A binder for this site on a type II toxin-antitoxin system HicA family toxin, from the Patescibacteria group, faces a mixed chemical problem. Hydrophobic side chains lie among charged and polar ones, many of them basic, and any polar group that gets covered gives up its contact with water.

Target sequence: MGEYADVKRKKILRMLEWLKTQSGFSVDNGGDHQWVIRHIAWKRPFPISFKHEVMNKFILKELVGKIVATGVCTKEQFDEHLK

Starting design, a 94-residue minibinder: DLEEEIAERILDALDEDSDPDDVEDEAEYALIALQNDEEGFDSLKSIIKRVKEEAKNPSGLVDFADALSDLFYMSEIDDEELYRLVRELKKKAQ

Folding the sequences together gives this model.
């Protein structure tokens, strides 16, 4: 949890590069500093903005929950990608 | 009460000298937090109606409505009332 308090845009972009290699996931450009994350089990896409250097921790928390729910990784495994 | 908390955050961001980036962030949080079920969509509709009624910053309202429109498109929102409420919000701001 403390690891989310100062998660910078660069780390999120690196995590997204990993995520798009995972089964069922895709990551598309949604515009300037915007990405759209999709998973076959999700009812709708997850839009994410990178206008700020530091990621909004509440939005990140929601994203982590949806990713872990797919079974692609555990929360602990996900957190390793943000280190 | 999540609905109340989100409405208050949005109205605070729409205070006198709103920053478009802050307004956009609050719109994003609102959608992400409330898009998971029908109860969340009902809350989002209530929030948009309240913001339309209580907000006092016209340029901030345009920014908020534009942000929601873009987010609805990217999230593939298929609720016609949500789109109508955002159009009404933008119309009031102009």
């Amino acid at each position: 949890m403390g690891e989310y308090a100062d998660v910078k845009r660069k780390k999120i972009l690196r995590m997204l590069e990993w995520l798009k290699t995972q089964s069922g996931f895709s990551v598309d450009n949604g515009g300037d500093h915007q990405w759209v994350i999709r998973h076959i089990a999700w009812k709708r896409p997850f839009p994410i903005s990178f206008k700020h250097e530091v990621m909004n921790k509440f939005i990140l928390k929601e994203l982590v929950g949806k990713i872990v729910a797919t079974g692609v990784c555990t929360k602990e495994q996900f957190d390793e990608h943000l280190k | 009460d999540l609905e109340e908390e989100i409405a208050e955050r949005i109205l605070d961001a729409l205070d006198e000298d709103s920053d478009p980036d802050d307004v956009e962030d609050e719109a994003e949080y609102a959608l992400i937090a409330l898009q998971n079920d029908e109860e969340g969509f009902d809350s989002l509709k209530s929030i948009i109606k309240r913001v339309k009624e209580e907000a006092k910053n016209p340029s901030g309202l345009v920014d908020f409505a534009d942000a929601l429109s873009d987010l609805f498109y990217m999230s593939e929102i298929d609720d016609e009332e949500l789109y109508r409420l955002v159009r009404e919000l933008k119309k009031k701001a102009q």

All structures and binding outcomes here are computed predictions, with no measurements behind them. The binder meets the target mainly through helix 2, helix 4 and the loops that follow them. Each mutant is made from the best design so far and compared with it.

### Mutant 1: I77G

Binder I77, in the loop after helix 4, rests against target R44. With I77G under evaluation, the prediction is a far looser binder. No reliable bound arrangement emerges. Lost packing and a floppier loop are both plausible causes, and I77 stays.

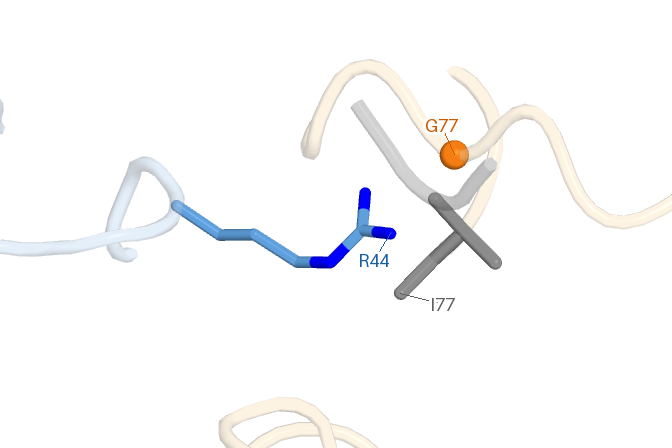
I77G beside target R44, with the old side chain in gray, the new one in orange and target residues in blue. Dashes in these pictures mark polar contacts in a single prediction; some don't hold up in repeat predictions, and the text doesn't count them.

### Mutant 2: D25S

On helix 2, binder D25 hydrogen-bonds to target H52. If you make D25S, predicted binding stays about level. Serine bonds to target N56 instead, while the backbone of binder D21 picks up H52. The exchange appears even, and the change is not kept.

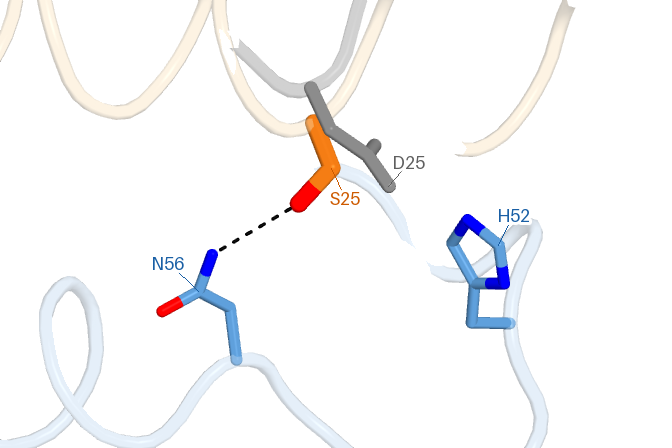
D25S with target H52 and N56.

### Mutant 3: D21N

Binder D21, also on helix 2, forms a salt bridge with target K51. The D21N mutant is predicted to bind about as strongly as the best design so far. Asparagine leans on target H52, and binder N36 gains a hydrogen bond to target K66. The bridge seems replaceable, but with no gain, D21 remains.

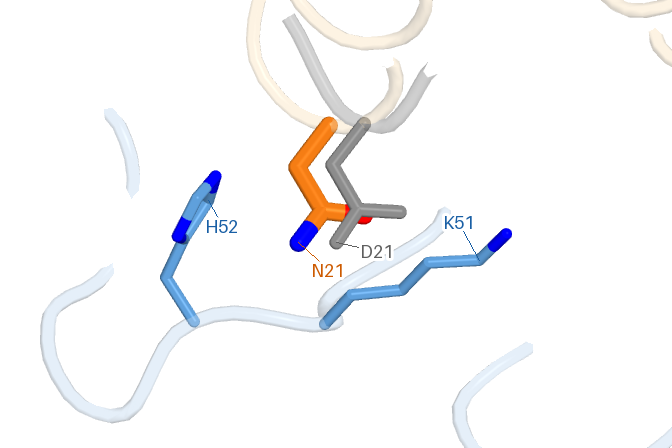
D21N with target K51 and H52.

### Mutant 4: E24W

Binder E24 on helix 2 hydrogen-bonds to target Q34 and lies against target K51, forming a salt bridge. Evaluating E24W gives a binder predicted to be tighter, and the change is carried forward.

Tryptophan covers target Q34, S49 and K51 and hydrogen-bonds to S49. Further hydrogen bonds join binder D22, E28 and Q35 to target H52, S49 and the P45 backbone, respectively, while binder D25 loses its bond to H52. Ring packing and this rearranged network probably outweigh the lost charge pair.

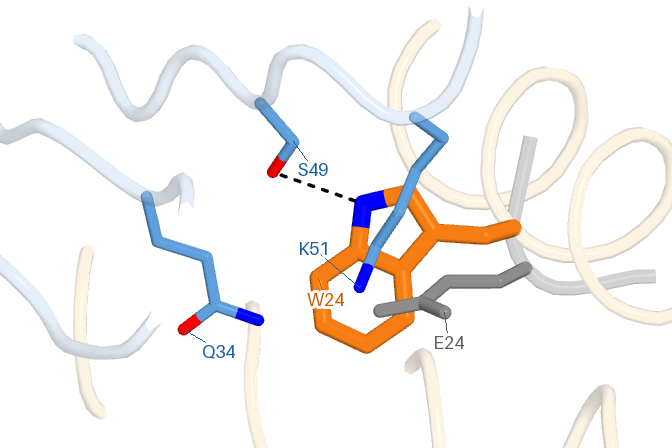
E24W with target Q34, S49 and K51.

### Mutant 5: F41Y

From helix 3, binder F41 presses against target R44. Make F41Y, and modelled binding goes down. Tyrosine hydrogen-bonds to R44 in place of that packing. A bond that must compete with water may be worth less than the contact it displaces, so we keep F41.

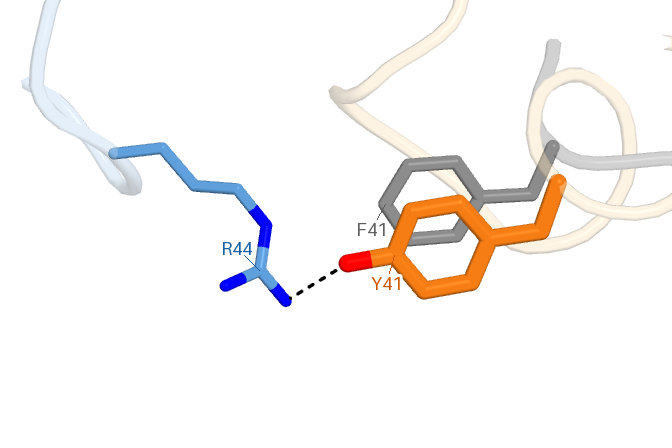
F41Y with target R44.

### Mutant 6: D70P

Binder D70 sits in helix 4 without lasting contact with the target. The D70P mutant is predicted to bind far less strongly, and the complex cannot be modelled with confidence. Proline lacks the backbone NH that a helix needs, so it likely distorts the segment carrying binder L71 and M74 to target P47. The change is dropped.

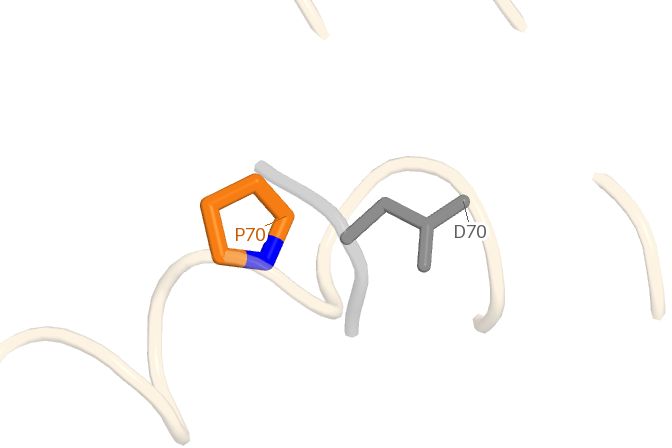
D70P laid onto the earlier design's pose, with no target residue near enough to draw.

### Mutant 7: D25G

Binder D25 now only grazes target K51, H52, N56 and I59. For D25G, the computed result is a looser binder, so D25 stays.

Glycine skims N56 and I59. Elsewhere, binder R9 leaves target F58, and binder Q35 and N36 lose their hydrogen bonds to the target's P45 backbone and K66. Since serine is tolerated here, albeit in the starting design, the likelier problem is glycine loosening helix 2 rather than the missing charge.

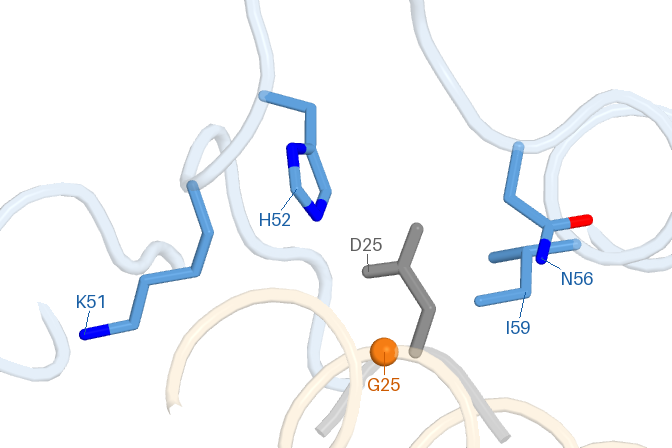
D25G with target K51, H52, N56 and I59.

### Mutant 8: W24H

Binder W24 spans target Q34, S49 and K51, with a hydrogen bond to S49. If you make W24H, predicted binding goes up, and histidine is carried forward. In this model it retains only the packing against K51, so the contacts do not explain the gain. Both rings fare better than glutamate, and the smaller may simply fit more easily.

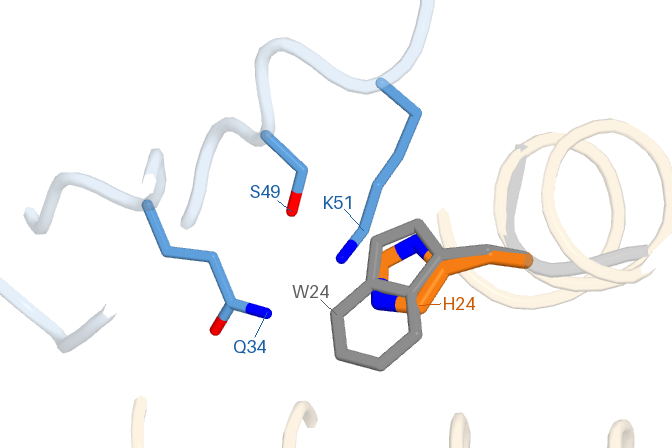
W24H with target Q34, S49 and K51.

### Mutant 9: Q35M

In the loop after helix 2, binder Q35 touches target R44 and hydrogen-bonds to the backbone of target P45. The Q35M mutant is expected to bind more strongly and becomes the best design so far.

Methionine bonds to R44 through its backbone, while binder E76 loses its own backbone bond to R44. A flexible, nonpolar side chain may suit the neighborhood of target F46, although these contact changes alone do not establish why it helps.

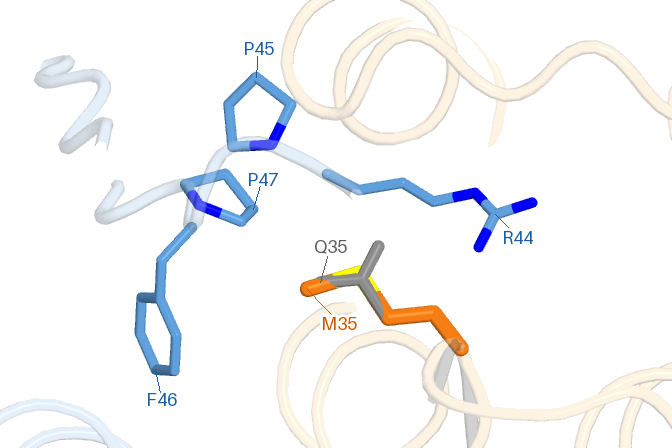
Q35M with target R44, P45, F46 and P47.

### Mutant 10: M74G

Binder M74 reaches from helix 4 to target Q34, V36 and P47. Evaluating M74G yields a looser binder in the prediction, and the change is discarded. Glycine hardly reaches those residues, though binder S75 settles against P47. Lost packing, a less stable helix, or both could be responsible.

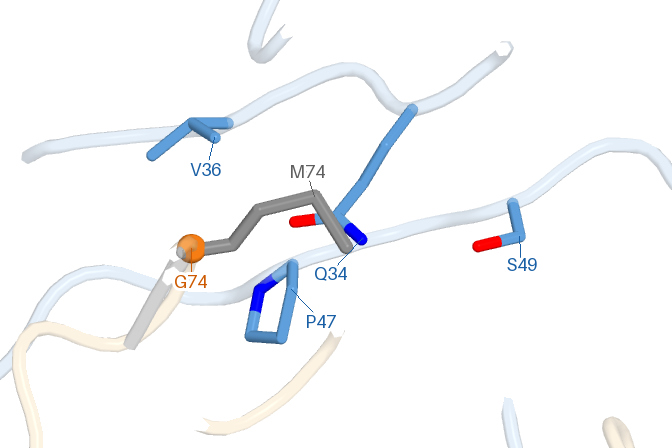
M74G with target Q34, V36, P47 and S49.

### Mutant 11: R9L

Binder R9, on helix 1, lies against target F58. Make R9L, and computed binding stays roughly where it is. Leucine finds no persistent partner on the target, suggesting that this contact contributes little. R9 is retained.

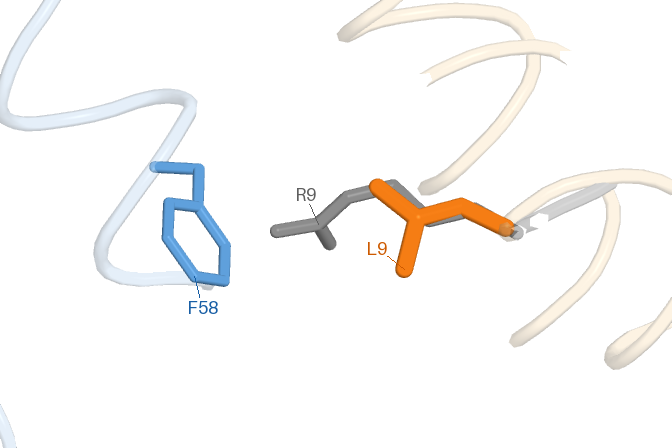
R9L with target F58.

### Mutant 12: E28K

Binder E28 on helix 2 nestles against target I48 and I59 and hydrogen-bonds to the backbone of target S49. The E28K mutant is predicted to bind far less strongly, so E28 stays.

Lysine still touches I59 and bonds to S49, but the backbone bond is gone. Binder D21 and D22 also lose their holds on target K51 and H52. Replacing a negative hydrogen-bond acceptor with a positive donor probably suits neither that backbone nor nearby K51.

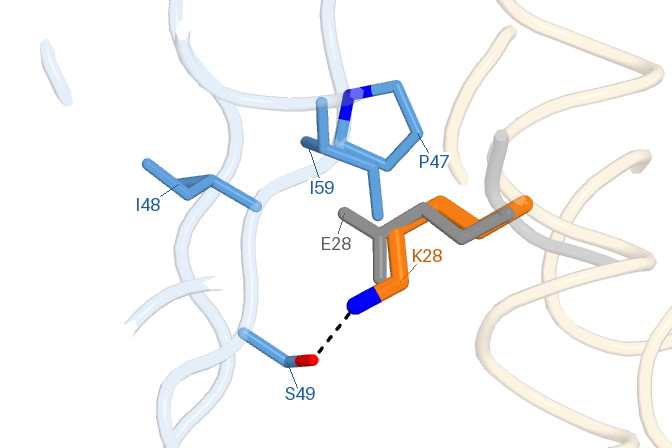
E28K with target P47, I48, S49 and I59.

### Mutant 13: I32V

Further along helix 2, binder I32 contacts target F46, P47, I59 and E62. With I32V, the result is a binder predicted to be tighter, and we carry it forward.

Valine keeps all these partners except I59. Binder A33 now meets E62, while binder D78 loses a salt bridge to target R44. The shorter side chain may let the helix seat more closely.

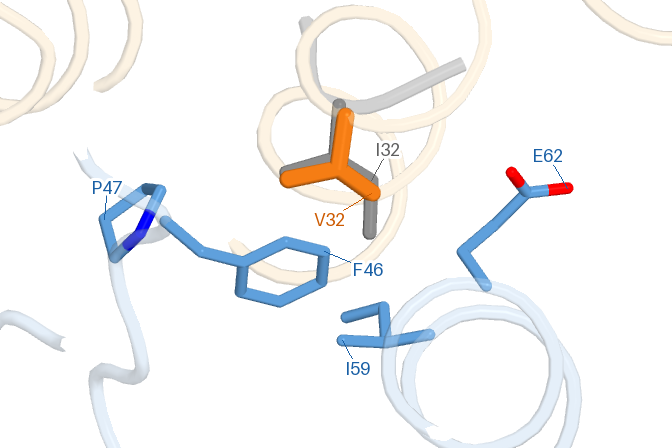
I32V with target F46, P47, I59 and E62.

### Mutant 14: D21S

Binder D21 now rests on target K51. If you make D21S, predicted binding holds about steady. Serine contacts target H52 instead, as asparagine does, again suggesting that the charge is dispensable. The change is not adopted.

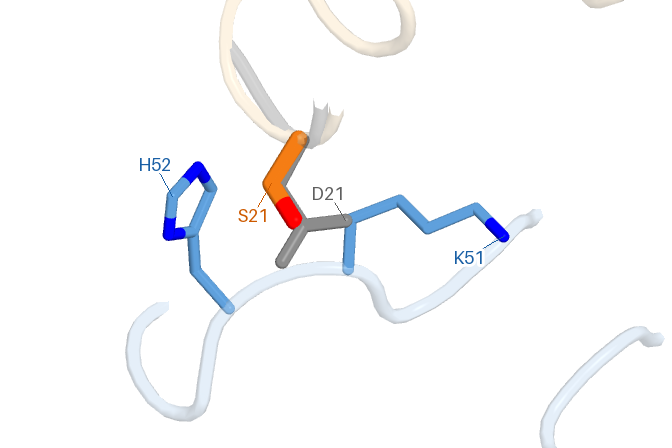
D21S with target K51 and H52.

### Mutant 15: M74S

Binder M74 still lies across target Q34, V36 and P47. The M74S mutant is modelled as binding about as strongly as the best design so far, which keeps methionine.

Serine only brushes the target, but binder S75 meets P47 and binder D25 bonds to target N56. Methionine's packing thus appears replaceable. Glycine's penalty may instead reflect helix flexibility or the absence of that compensating bond.

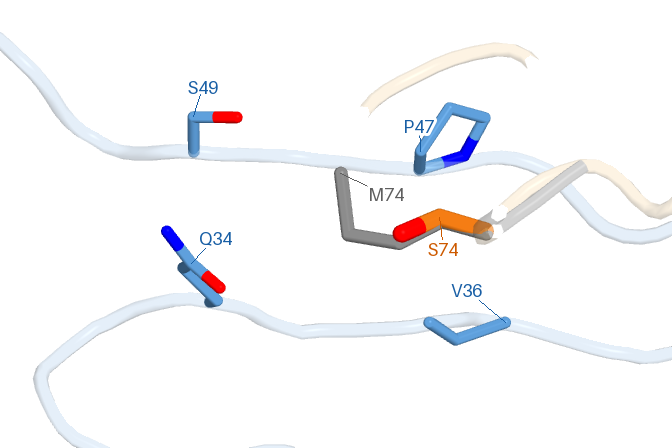
M74S with target Q34, V36, P47 and S49.

### Mutant 16: S75A

Binder S75, on helix 4, makes only glancing contact with target R44, P45 and P47. Evaluating S75A gives about as tight a binder in the prediction. Alanine sits against P47, apparently too small a contribution to matter, and S75 stays.

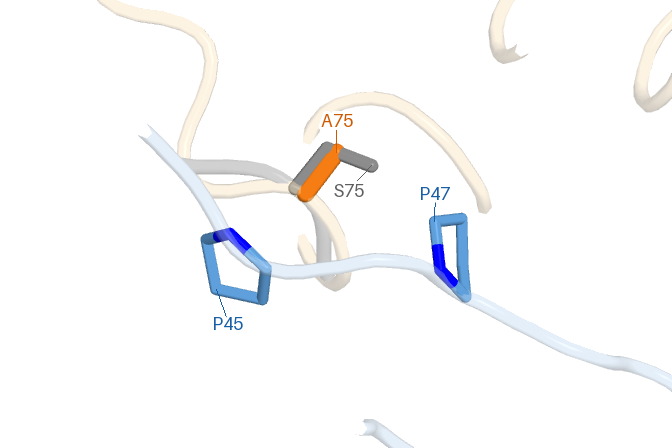
S75A with target P45 and P47.

### What the target favors

The best design overall carries E24H/I32V/Q35M. It is predicted to bind far better than the start, with a confidently modelled interface.

Final sequence: DLEEEIAERILDALDEDSDPDDVHDEAEYALVALMNDEEGFDSLKSIIKRVKEEAKNPSGLVDFADALSDLFYMSEIDDEELYRLVRELKKKAQ

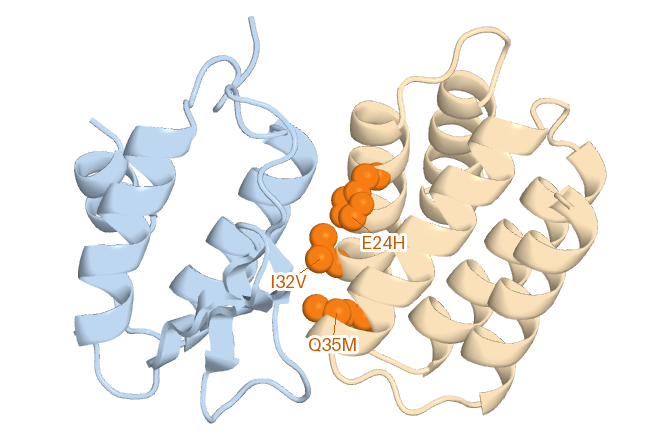
The whole final complex, with the target in pale blue, the binder in pale orange and side chains that differ from the start as orange spheres.

The predictions favor an interface centered on binder helix 2. Position 24 does best with a compact polar ring, which in the final model lies against target K51 and hydrogen-bonds to S49. Position 28 favors glutamate beside target I48, S49 and I59, and position 32 a small hydrophobic side chain against target F46 and P47. Around target R44, the preference is for nonpolar binder residues: methionine at 35, phenylalanine at 41, and isoleucine over glycine at 77. Binder L71 on target P47 and the salt bridge from binder E76 to target R38 also appear in the final interface, though neither is tested.

Binder positions 9, 21, 25, 74 and 75 each accept some substitution without a predicted gain. The predictions argue against a positive charge at 28, an added hydroxyl at 41, and glycine or proline within the helices that face the target, even where the original side chain makes little contact.